# Reading a nanobody interface, one mutation at a time

The target, dolichyl-diphosphooligosaccharide--protein glycosyltransferase subunit 2 from Flavobacteriaceae (possibly one domain of it): MNLLKFKDWKKKAENLFGENIEDWKFQCPSCKGVQTLKDFKEAKIKDPETKFYFSCIGRWVENKGCKWTLGGLLQIHKTEVINKDGESIPVFEFDNSTVEK

The starting binder, a nanobody (VHH): QVQLQESGGGLVQAGGSLRLSCAASGSLSSFDAVGWYRQAPGKQREFVAISTPLFDFYAGSVKGRFTISRDNAKNTVYLQMNSLEPEDTAVYYCNVRRDGVDYWGQGTQVTVSA

Predicted starting complex, target first:
């Protein structure tokens, strides 16, 4: 289990995807589908800002992703991020496949 | 069943600052997100800022000028508004989300004169 402070995790994401959080690519550990906050907003999913980093988009959109979400009985996530309140938040991994051109 | 009370609105000249407060009746840590929205006359309500467990998000028009923060001991959410412009004039609403339900304050008027 990787425990990362938010600032360190943010730096990793910015190096991969830039500073716009809406473009950060997350990979579901179950179906390997890739999702972004922008995808959630375009699909008009309610409260997208609280979902995109730990819940597969397929919970809301047919024909995309799967029904997986973190915090269930099976703990298959590899990373937790420590927020400014000291809470450890499980997250999907970043998608590395688009970096490998 | 969440009660929100906003304060801190008023009239300010362009370039000035205001700090909005929103007192919540419940623990801030129990909410999925806390945030601020605004509505100018004749416009739809628009997003201003939101704070989630991991992220603070801002509308592009306010980024760098506005800062959302919270004091969990006081169950209060803040919006620090700097470098105010006339287009920031609106009713500002506090919002919290818990278990998929949005709760809204009554709104506080912010008026920025040229």
């Amino acid at each position: 289990m990787n425990l990362l402070k938010f600032k360190d995790w943010k730096k990793k994401a910015e190096n991969l995807f830039g500073e716009n959080i809406e473009d950060w690519k997350f990979q579901c550990p179950s179906c390997k589908g890739v999702q972004t906050l922008k995808d959630f907003k375009e699909a008009k999913i309610k409260d997208p800002e609280t979902k995109f980093y730990f819940s597969c988009i397929g919970r809301w959109v047919e024909n995309k992703g799967c029904k997986w979400t973190l915090g269930g009985l099976l703990q298959i996530h590899k990373t937790e991020v420590i927020n400014k309140d000291g809470e450890s938040i499980p997250v999907f991994e970043f998608d590395n496949s688009t970096v490998e051109k | 069943q969440v009660q929100l009370q906003e304060s801190g609105g008023g009239l300010v000249q362009a370039g000035g600052s205001l700090r909005l407060s929103c007192a919540a009746s419940g623990s801030l840590s129990s909410f999925d997100a806390v945030g601020w929205y605004r509505q100018a006359p004749g416009k739809q309500r628009e997003f201003v800022a939101i704070s989630t467990p991991l992220f603070d998000f801002y509308a592009g028009s306010v980024k760098g000028r506005f800062t959302i923060s919270r004091d969990n001991a006081k169950n209060t959410v803040y919006l620090q508004m700097n470098s105010l412009e006339p287009e920031d004039t609106a009713v500002y609403y506090c919002n919290v989300r818990r278990d998929g339900v949005d709760y809204w304050g009554q709104g506080t008027q912010v008026t920025v004169s040229a």

Residues are numbered sequentially along each chain, not by an antibody scheme. The target site draws on helices (Phe6, Trp9, Ile21, Leu37, Glu49, Thr50), strands (Val81, Asn83, Glu87, Ile89) and loops (Trp24, Lys46, Asp47, Phe52, Tyr53, Lys84, Asp85, Val91).

All structures and binding effects here are predicted by computation, and none is measured. Each candidate carries one binder mutation and is compared with the parent, the best design up to that point.

## CDR2 and the target's charged residues

Problem 1. The binder's Asp56, in CDR2, forms a salt bridge with the target's Lys84. What does p.Asp56Leu do?

Solution. The candidate is about level with the parent by the score, and the parent stays. Leu56 finds no lasting partner, and the binder also loses Ile50's contact with target Glu49 and Phe57's with target Phe52. The contacts do not explain why these losses cost so little.

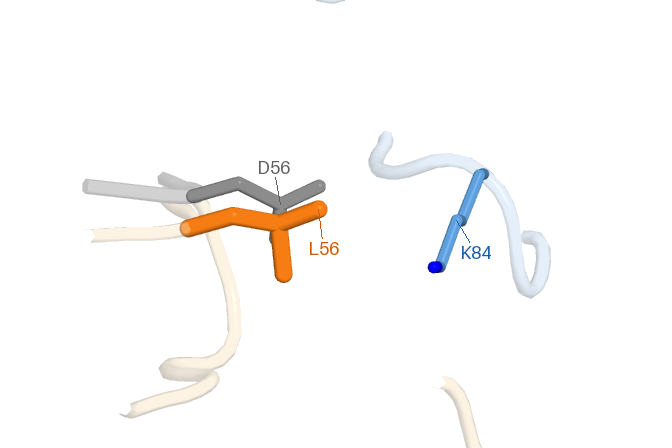
The p.Asp56Leu mutation near target Lys84, with the old side chain gray, the new one orange and target residues blue. Dashes in these pictures mark polar contacts in a single prediction; the text follows the consensus of the predictions, so the two can differ.

Problem 2. Thr52, also in CDR2, rests against the target's Glu49 and Thr50. How does p.Thr52Asp fare?

Solution. It is inferior by the score, and the complex can no longer be modelled reliably. A plausible cause is repulsion between the new carboxylate and that of target Glu49.

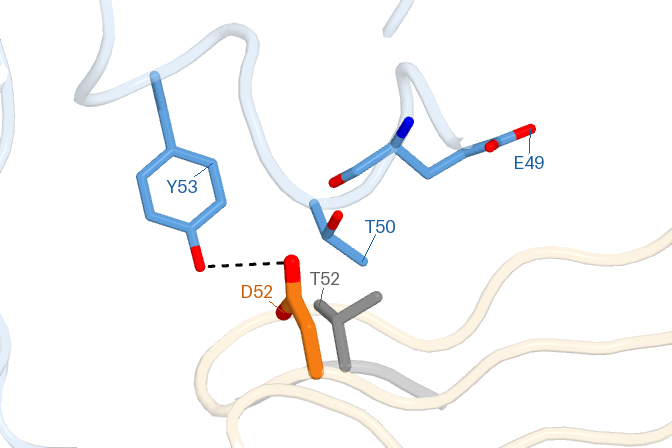
The p.Thr52Asp mutation with target Glu49, Thr50 and Tyr53.

## The aromatic pocket

Problem 3. The binder's Phe55, in CDR2, sits among the target's Phe6, Trp9, Ile21, Trp24, Phe52 and Tyr53. What follows from adding a hydroxyl with p.Phe55Tyr?

Solution. The score marks this candidate as inferior, and its placement on the target is uncertain. The pocket is largely nonpolar, so the hydroxyl probably either crowds it or gives up water without finding a hydrogen-bond partner.

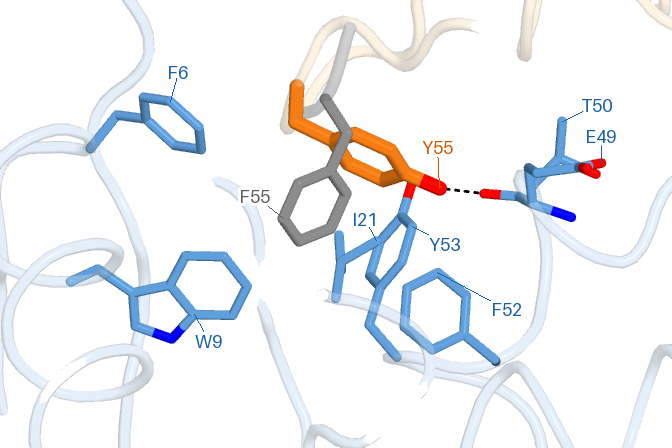
The p.Phe55Tyr mutation among target Phe6, Trp9, Ile21, Glu49, Thr50, Phe52 and Tyr53.

## Around target Asp47, Glu49 and Thr50

Problem 4. In CDR3, Arg97 lies against the target's Asp47 and forms a salt bridge with it. What is the effect of p.Arg97Tyr?

Solution. The result is inferior by the score, with no trustworthy binding geometry. Tyrosine removes the positive charge and replaces a flexible chain with a rigid ring, which may fit poorly beside the target's carboxylate.

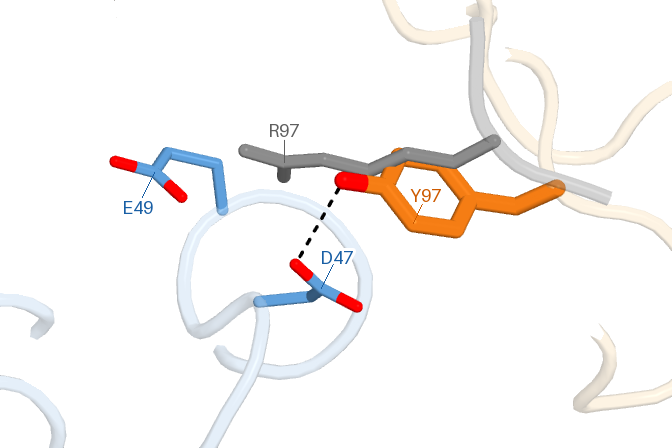
The p.Arg97Tyr mutation beside target Asp47 and Glu49.

Problem 5. Asp32, in CDR1, only grazes the target's Thr50. Where does p.Asp32His leave the design?

Solution. The score is essentially unchanged, so the parent is kept. His32 brushes the same threonine just as lightly, suggesting that neither side chain contributes much at this margin of the interface.

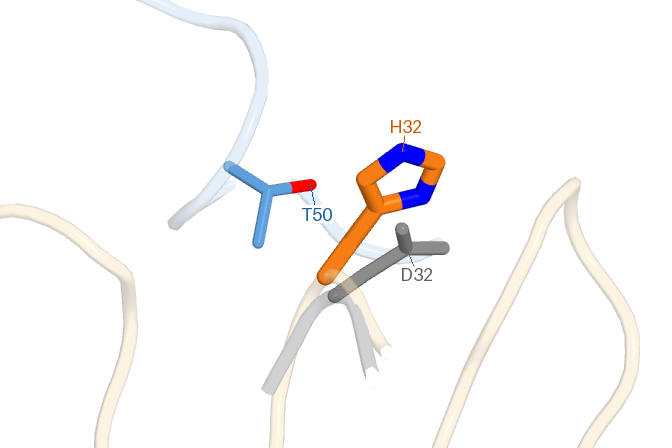
The p.Asp32His mutation near target Thr50.

Problem 6. The binder's Phe57, in CDR2, covers the target's Ile21, Leu37, Glu49 and Phe52. How does p.Phe57Asn compare?

Solution. By the score it is inferior, and the prediction settles on no dependable arrangement. Three of the ring's four partners are hydrophobic, and a small polar amide is unlikely to shield them from water as well.

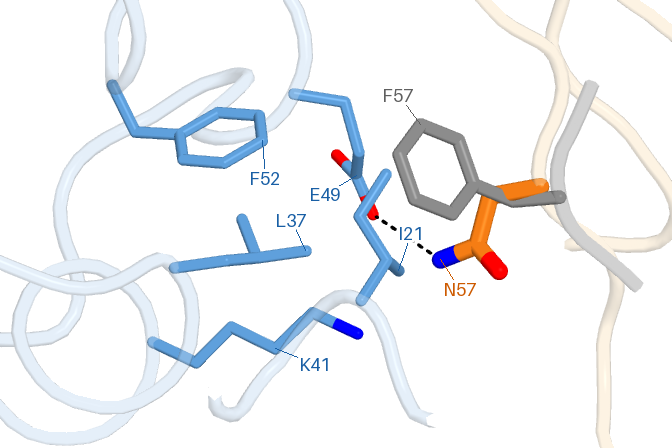
The p.Phe57Asn mutation with target Ile21, Leu37, Lys41, Glu49 and Phe52.

Problem 7. The parent still pairs Arg97 with the target's Asp47 through a salt bridge. What happens with p.Arg97Gln?

Solution. Candidate and parent are comparable by the score, and arginine stays. Gln97 still lies against target Asp47 and now hydrogen-bonds to it. A flexible neutral donor can apparently stand in for arginine, so lost charge alone is unlikely to explain the tyrosine result.

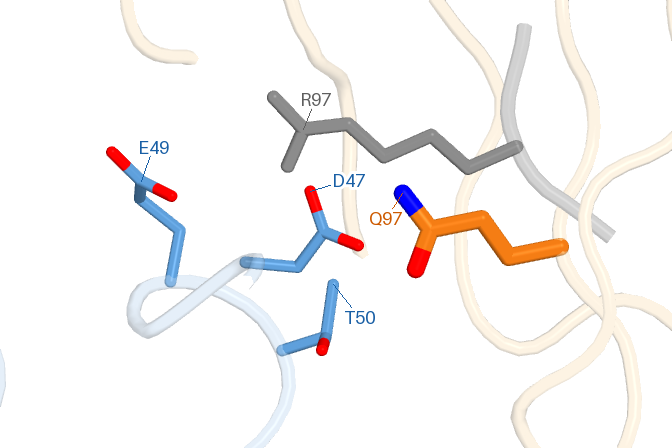
The p.Arg97Gln mutation with target Asp47, Glu49 and Thr50.

## CDR2 near target Tyr53

Problem 8. The binder's Pro53 touches the target's Ile89 and makes a backbone hydrogen bond to the target's Asn83. What does p.Pro53Asn bring?

Solution. This candidate is superior by the score and becomes the parent. Asn53 keeps both contacts and adds a hydrogen bond to target Tyr53, although the binder's Ile50 loses touch with target Glu49. The new bond, which proline's side chain cannot make, is a likely source of the gain, and a freer backbone may help too.

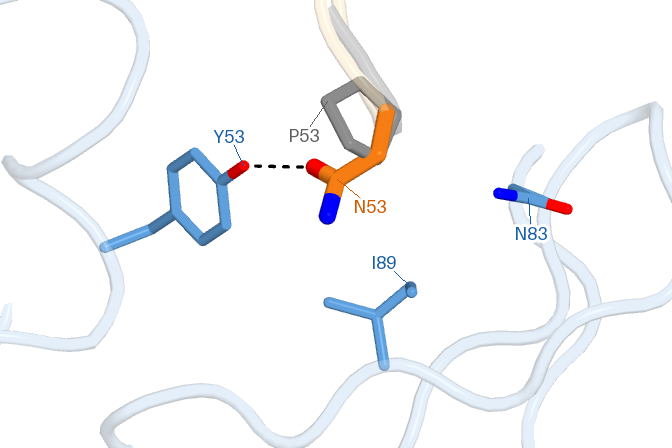
The p.Pro53Asn mutation with target Tyr53, Asn83 and Ile89.

Problem 9. Next to the binder's new Asn53, Thr52 still contacts the target's Glu49 and Thr50. How does p.Thr52Ile perform?

Solution. It is far inferior by the score, and no credible docked position emerges. Isoleucine branches as threonine does but has no hydroxyl, so it probably presses nonpolar bulk against polar neighbours without offering them a hydrogen bond.

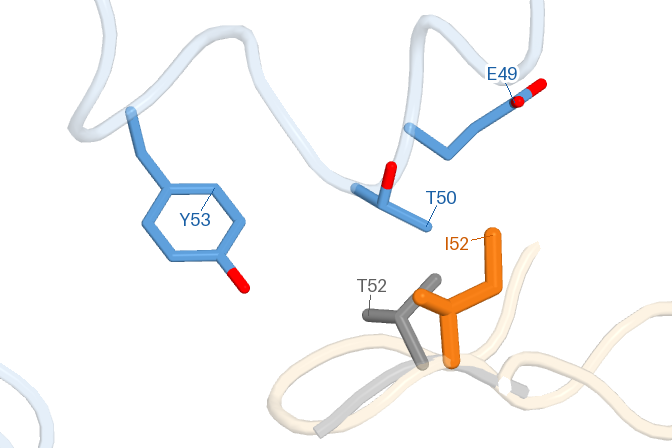
The p.Thr52Ile mutation with target Glu49, Thr50 and Tyr53.

## The CDR3 and CDR1 sides of the interface

Problem 10. In this parent, Arg97 lies against the target's Asp47 and forms salt bridges with both that residue and the target's Glu49. What comes of p.Arg97His?

Solution. Histidine proves inferior by the score. It touches and hydrogen-bonds to target Asp47, but both salt bridges vanish, as does the bond from binder Asn53 to target Tyr53. Glutamine is also neutral yet holds level in the earlier parent, so the short, stiff ring may be part of the trouble.

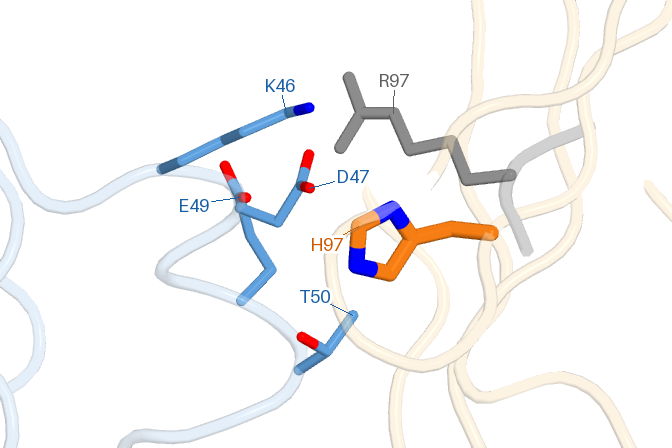
The p.Arg97His mutation with target Lys46, Asp47, Glu49 and Thr50.

Problem 11. Leu28, in CDR1, has no persistent contact with the target. What is the consequence of p.Leu28Ile?

Solution. The score hardly distinguishes the two, and the parent stands. Ile28 likewise stays clear of the target, so this exchange of isomers presumably leaves the interface alone.

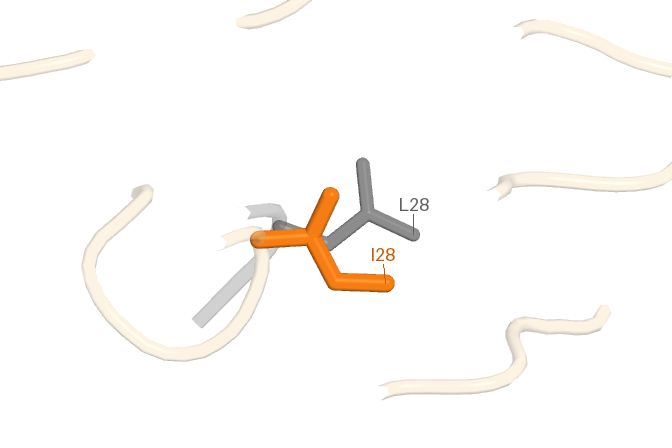
The p.Leu28Ile mutation, with no target residue close enough to be drawn.

## The central stretch of CDR2

Problem 12. The binder's Thr52 remains against the target's Glu49 and Thr50. How does the larger side chain of p.Thr52Tyr do?

Solution. It is on a par with the parent by the score and is not carried forward. Tyr52 keeps both contacts and hydrogen-bonds to target Glu49. Nearby, target Asn83 gains a hydrogen bond from binder Asn53 and a contact from binder Leu54, while Asn53 loses its bond to target Tyr53.

These changes may cancel. Since tyrosine fits where aspartate and isoleucine do poorly, an uncharged side chain with a hydroxyl seems to matter more than size.

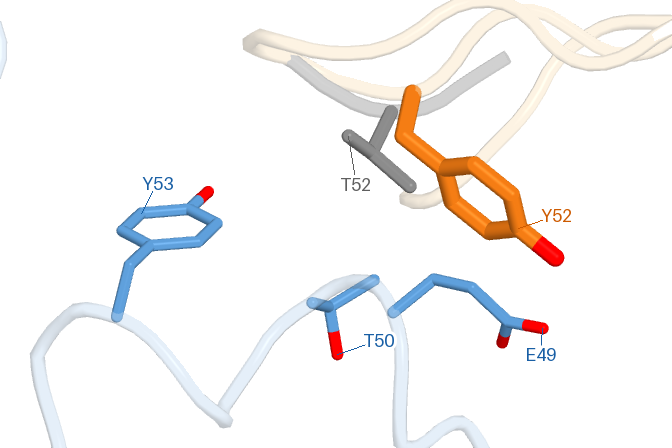
The p.Thr52Tyr mutation with target Glu49, Thr50 and Tyr53.

Problem 13. The binder's Phe55 still occupies the pocket of target Phe6, Trp9, Ile21, Trp24, Phe52 and Tyr53. What does p.Phe55Tyr do in the parent that carries Asn53?

Solution. Here it is far inferior by the score, again without a reliable model of the complex. Seeing a loss in two parents strengthens the inference that the pocket has no room or partner for the hydroxyl.

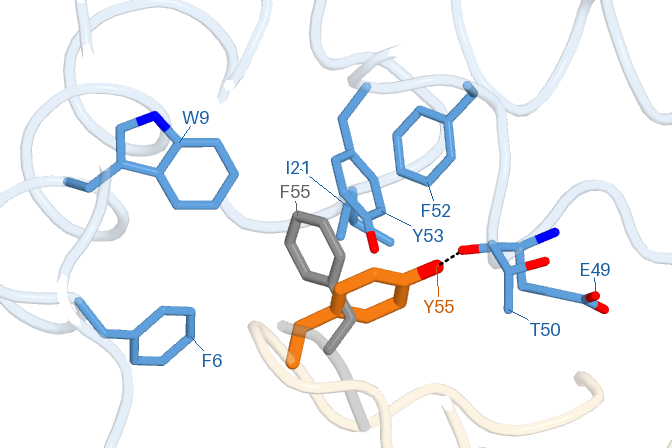
The p.Phe55Tyr mutation in the Asn53 parent, among target Phe6, Trp9, Ile21, Glu49, Thr50, Phe52 and Tyr53.

Problem 14. With the binder's Phe55 touching those same six target residues, what is the outcome of p.Phe55Leu?

Solution. Leucine is superior by the score, and this candidate is the new parent. Leu55 reaches all six residues, and the binder's Thr52 gains a hydrogen bond to target Tyr53. The pocket evidently does not require an aromatic ring, and a smaller nonpolar side chain may let the loop seat more comfortably.

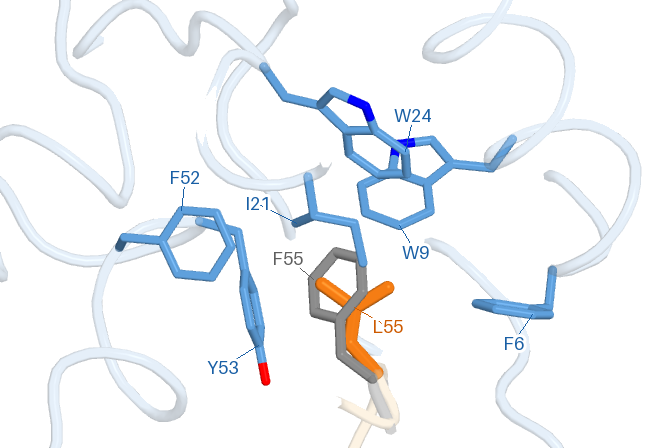
The p.Phe55Leu mutation among target Phe6, Trp9, Ile21, Trp24, Phe52 and Tyr53.

## The salt bridges flanking the pocket

Problem 15. The parent now carries Asn53 and Leu55, and its Asp56 still pairs with the target's Lys84. How does p.Asp56Leu fare in this setting?

Solution. This time it is inferior by the score. The salt bridge is gone, and Leu56 merely skims target Ile21. The same mutation makes little difference in the starting design, so the remodelled loop may rely more on the bridge, though the contacts do not show why.

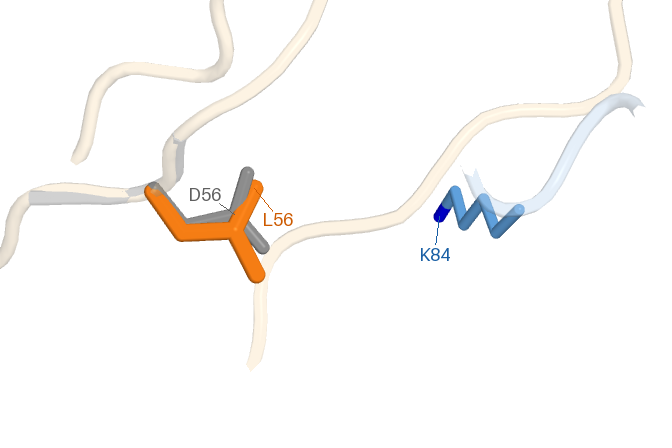
The p.Asp56Leu mutation in the parent carrying Asn53 and Leu55, near target Lys84.

Problem 16. The binder's Arg97 lies against the target's Asp47, its only salt-bridge partner in this parent. What does p.Arg97Lys change?

Solution. The candidate is far superior by the score and replaces the parent. Lys97 keeps both the close contact and the salt bridge with target Asp47. Its slimmer chain and compact charge may suit the spot better, but the unchanged contacts do not account for so large a gain.

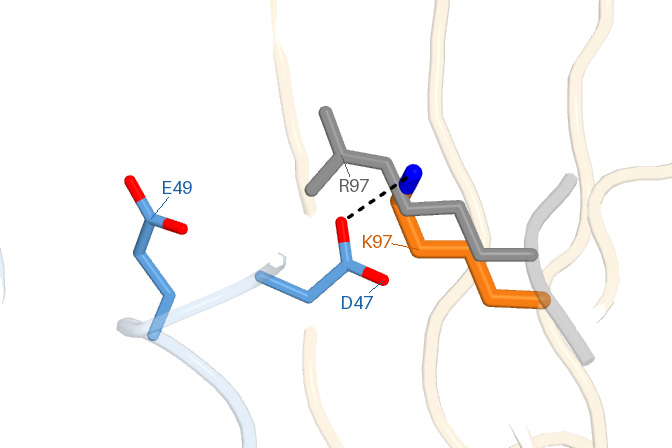
The p.Arg97Lys mutation beside target Asp47 and Glu49.

## The resulting complex

The best design overall carries p.Pro53Asn, p.Phe55Leu and p.Arg97Lys: QVQLQESGGGLVQAGGSLRLSCAASGSLSSFDAVGWYRQAPGKQREFVAISTNLLDFYAGSVKGRFTISRDNAKNTVYLQMNSLEPEDTAVYYCNVKRDGVDYWGQGTQVTVSA

It is far superior to the starting design by the score, and its interface is predicted with confidence.

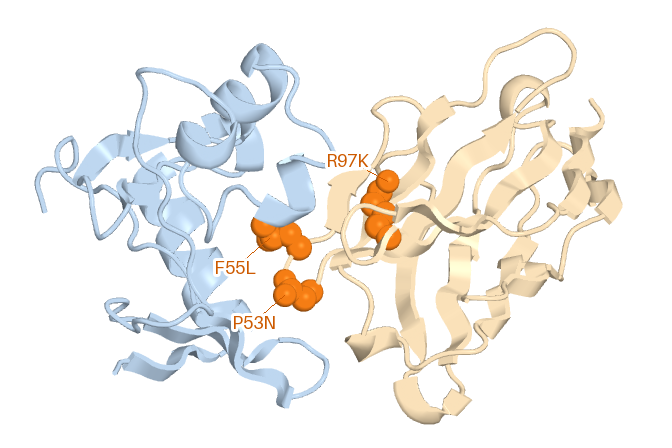
The whole final complex, with the target pale blue, the binder pale orange and the side chains that differ from the start as orange spheres.

## What this target wants from a binder

The predictions favor a nonpolar CDR2 core. Binder Leu55 fills the pocket, Leu54 touches target Phe6, Trp9, Tyr53 and Val81, and Phe57 covers target Ile21, Leu37, Glu49 and Phe52. Leucine is preferred to phenylalanine at position 55, while position 54 is untested.

Beside this core, they favor neutral hydrogen-bonding residues: threonine or tyrosine at binder position 52, and asparagine at 53. In the final model, binder Thr52 and Asn53 both bond to target Tyr53.

At the edges, they favor complementary charges, with binder Asp56 facing target Lys84 and a flexible side chain at 97, ideally lysine, facing target Asp47. Further modelled contacts, untested by mutation, link binder Gly100 and Asp102 to target Lys46 and binder Asn72 to target Asp85. Binder positions 28 and 32 are indifferent to the swaps tried.

The predictions disfavor tyrosine at binder position 55, asparagine at 57, aspartate or isoleucine at 52, the rings of tyrosine or histidine at 97, and leucine at 56 once Asn53 and Leu55 are in place.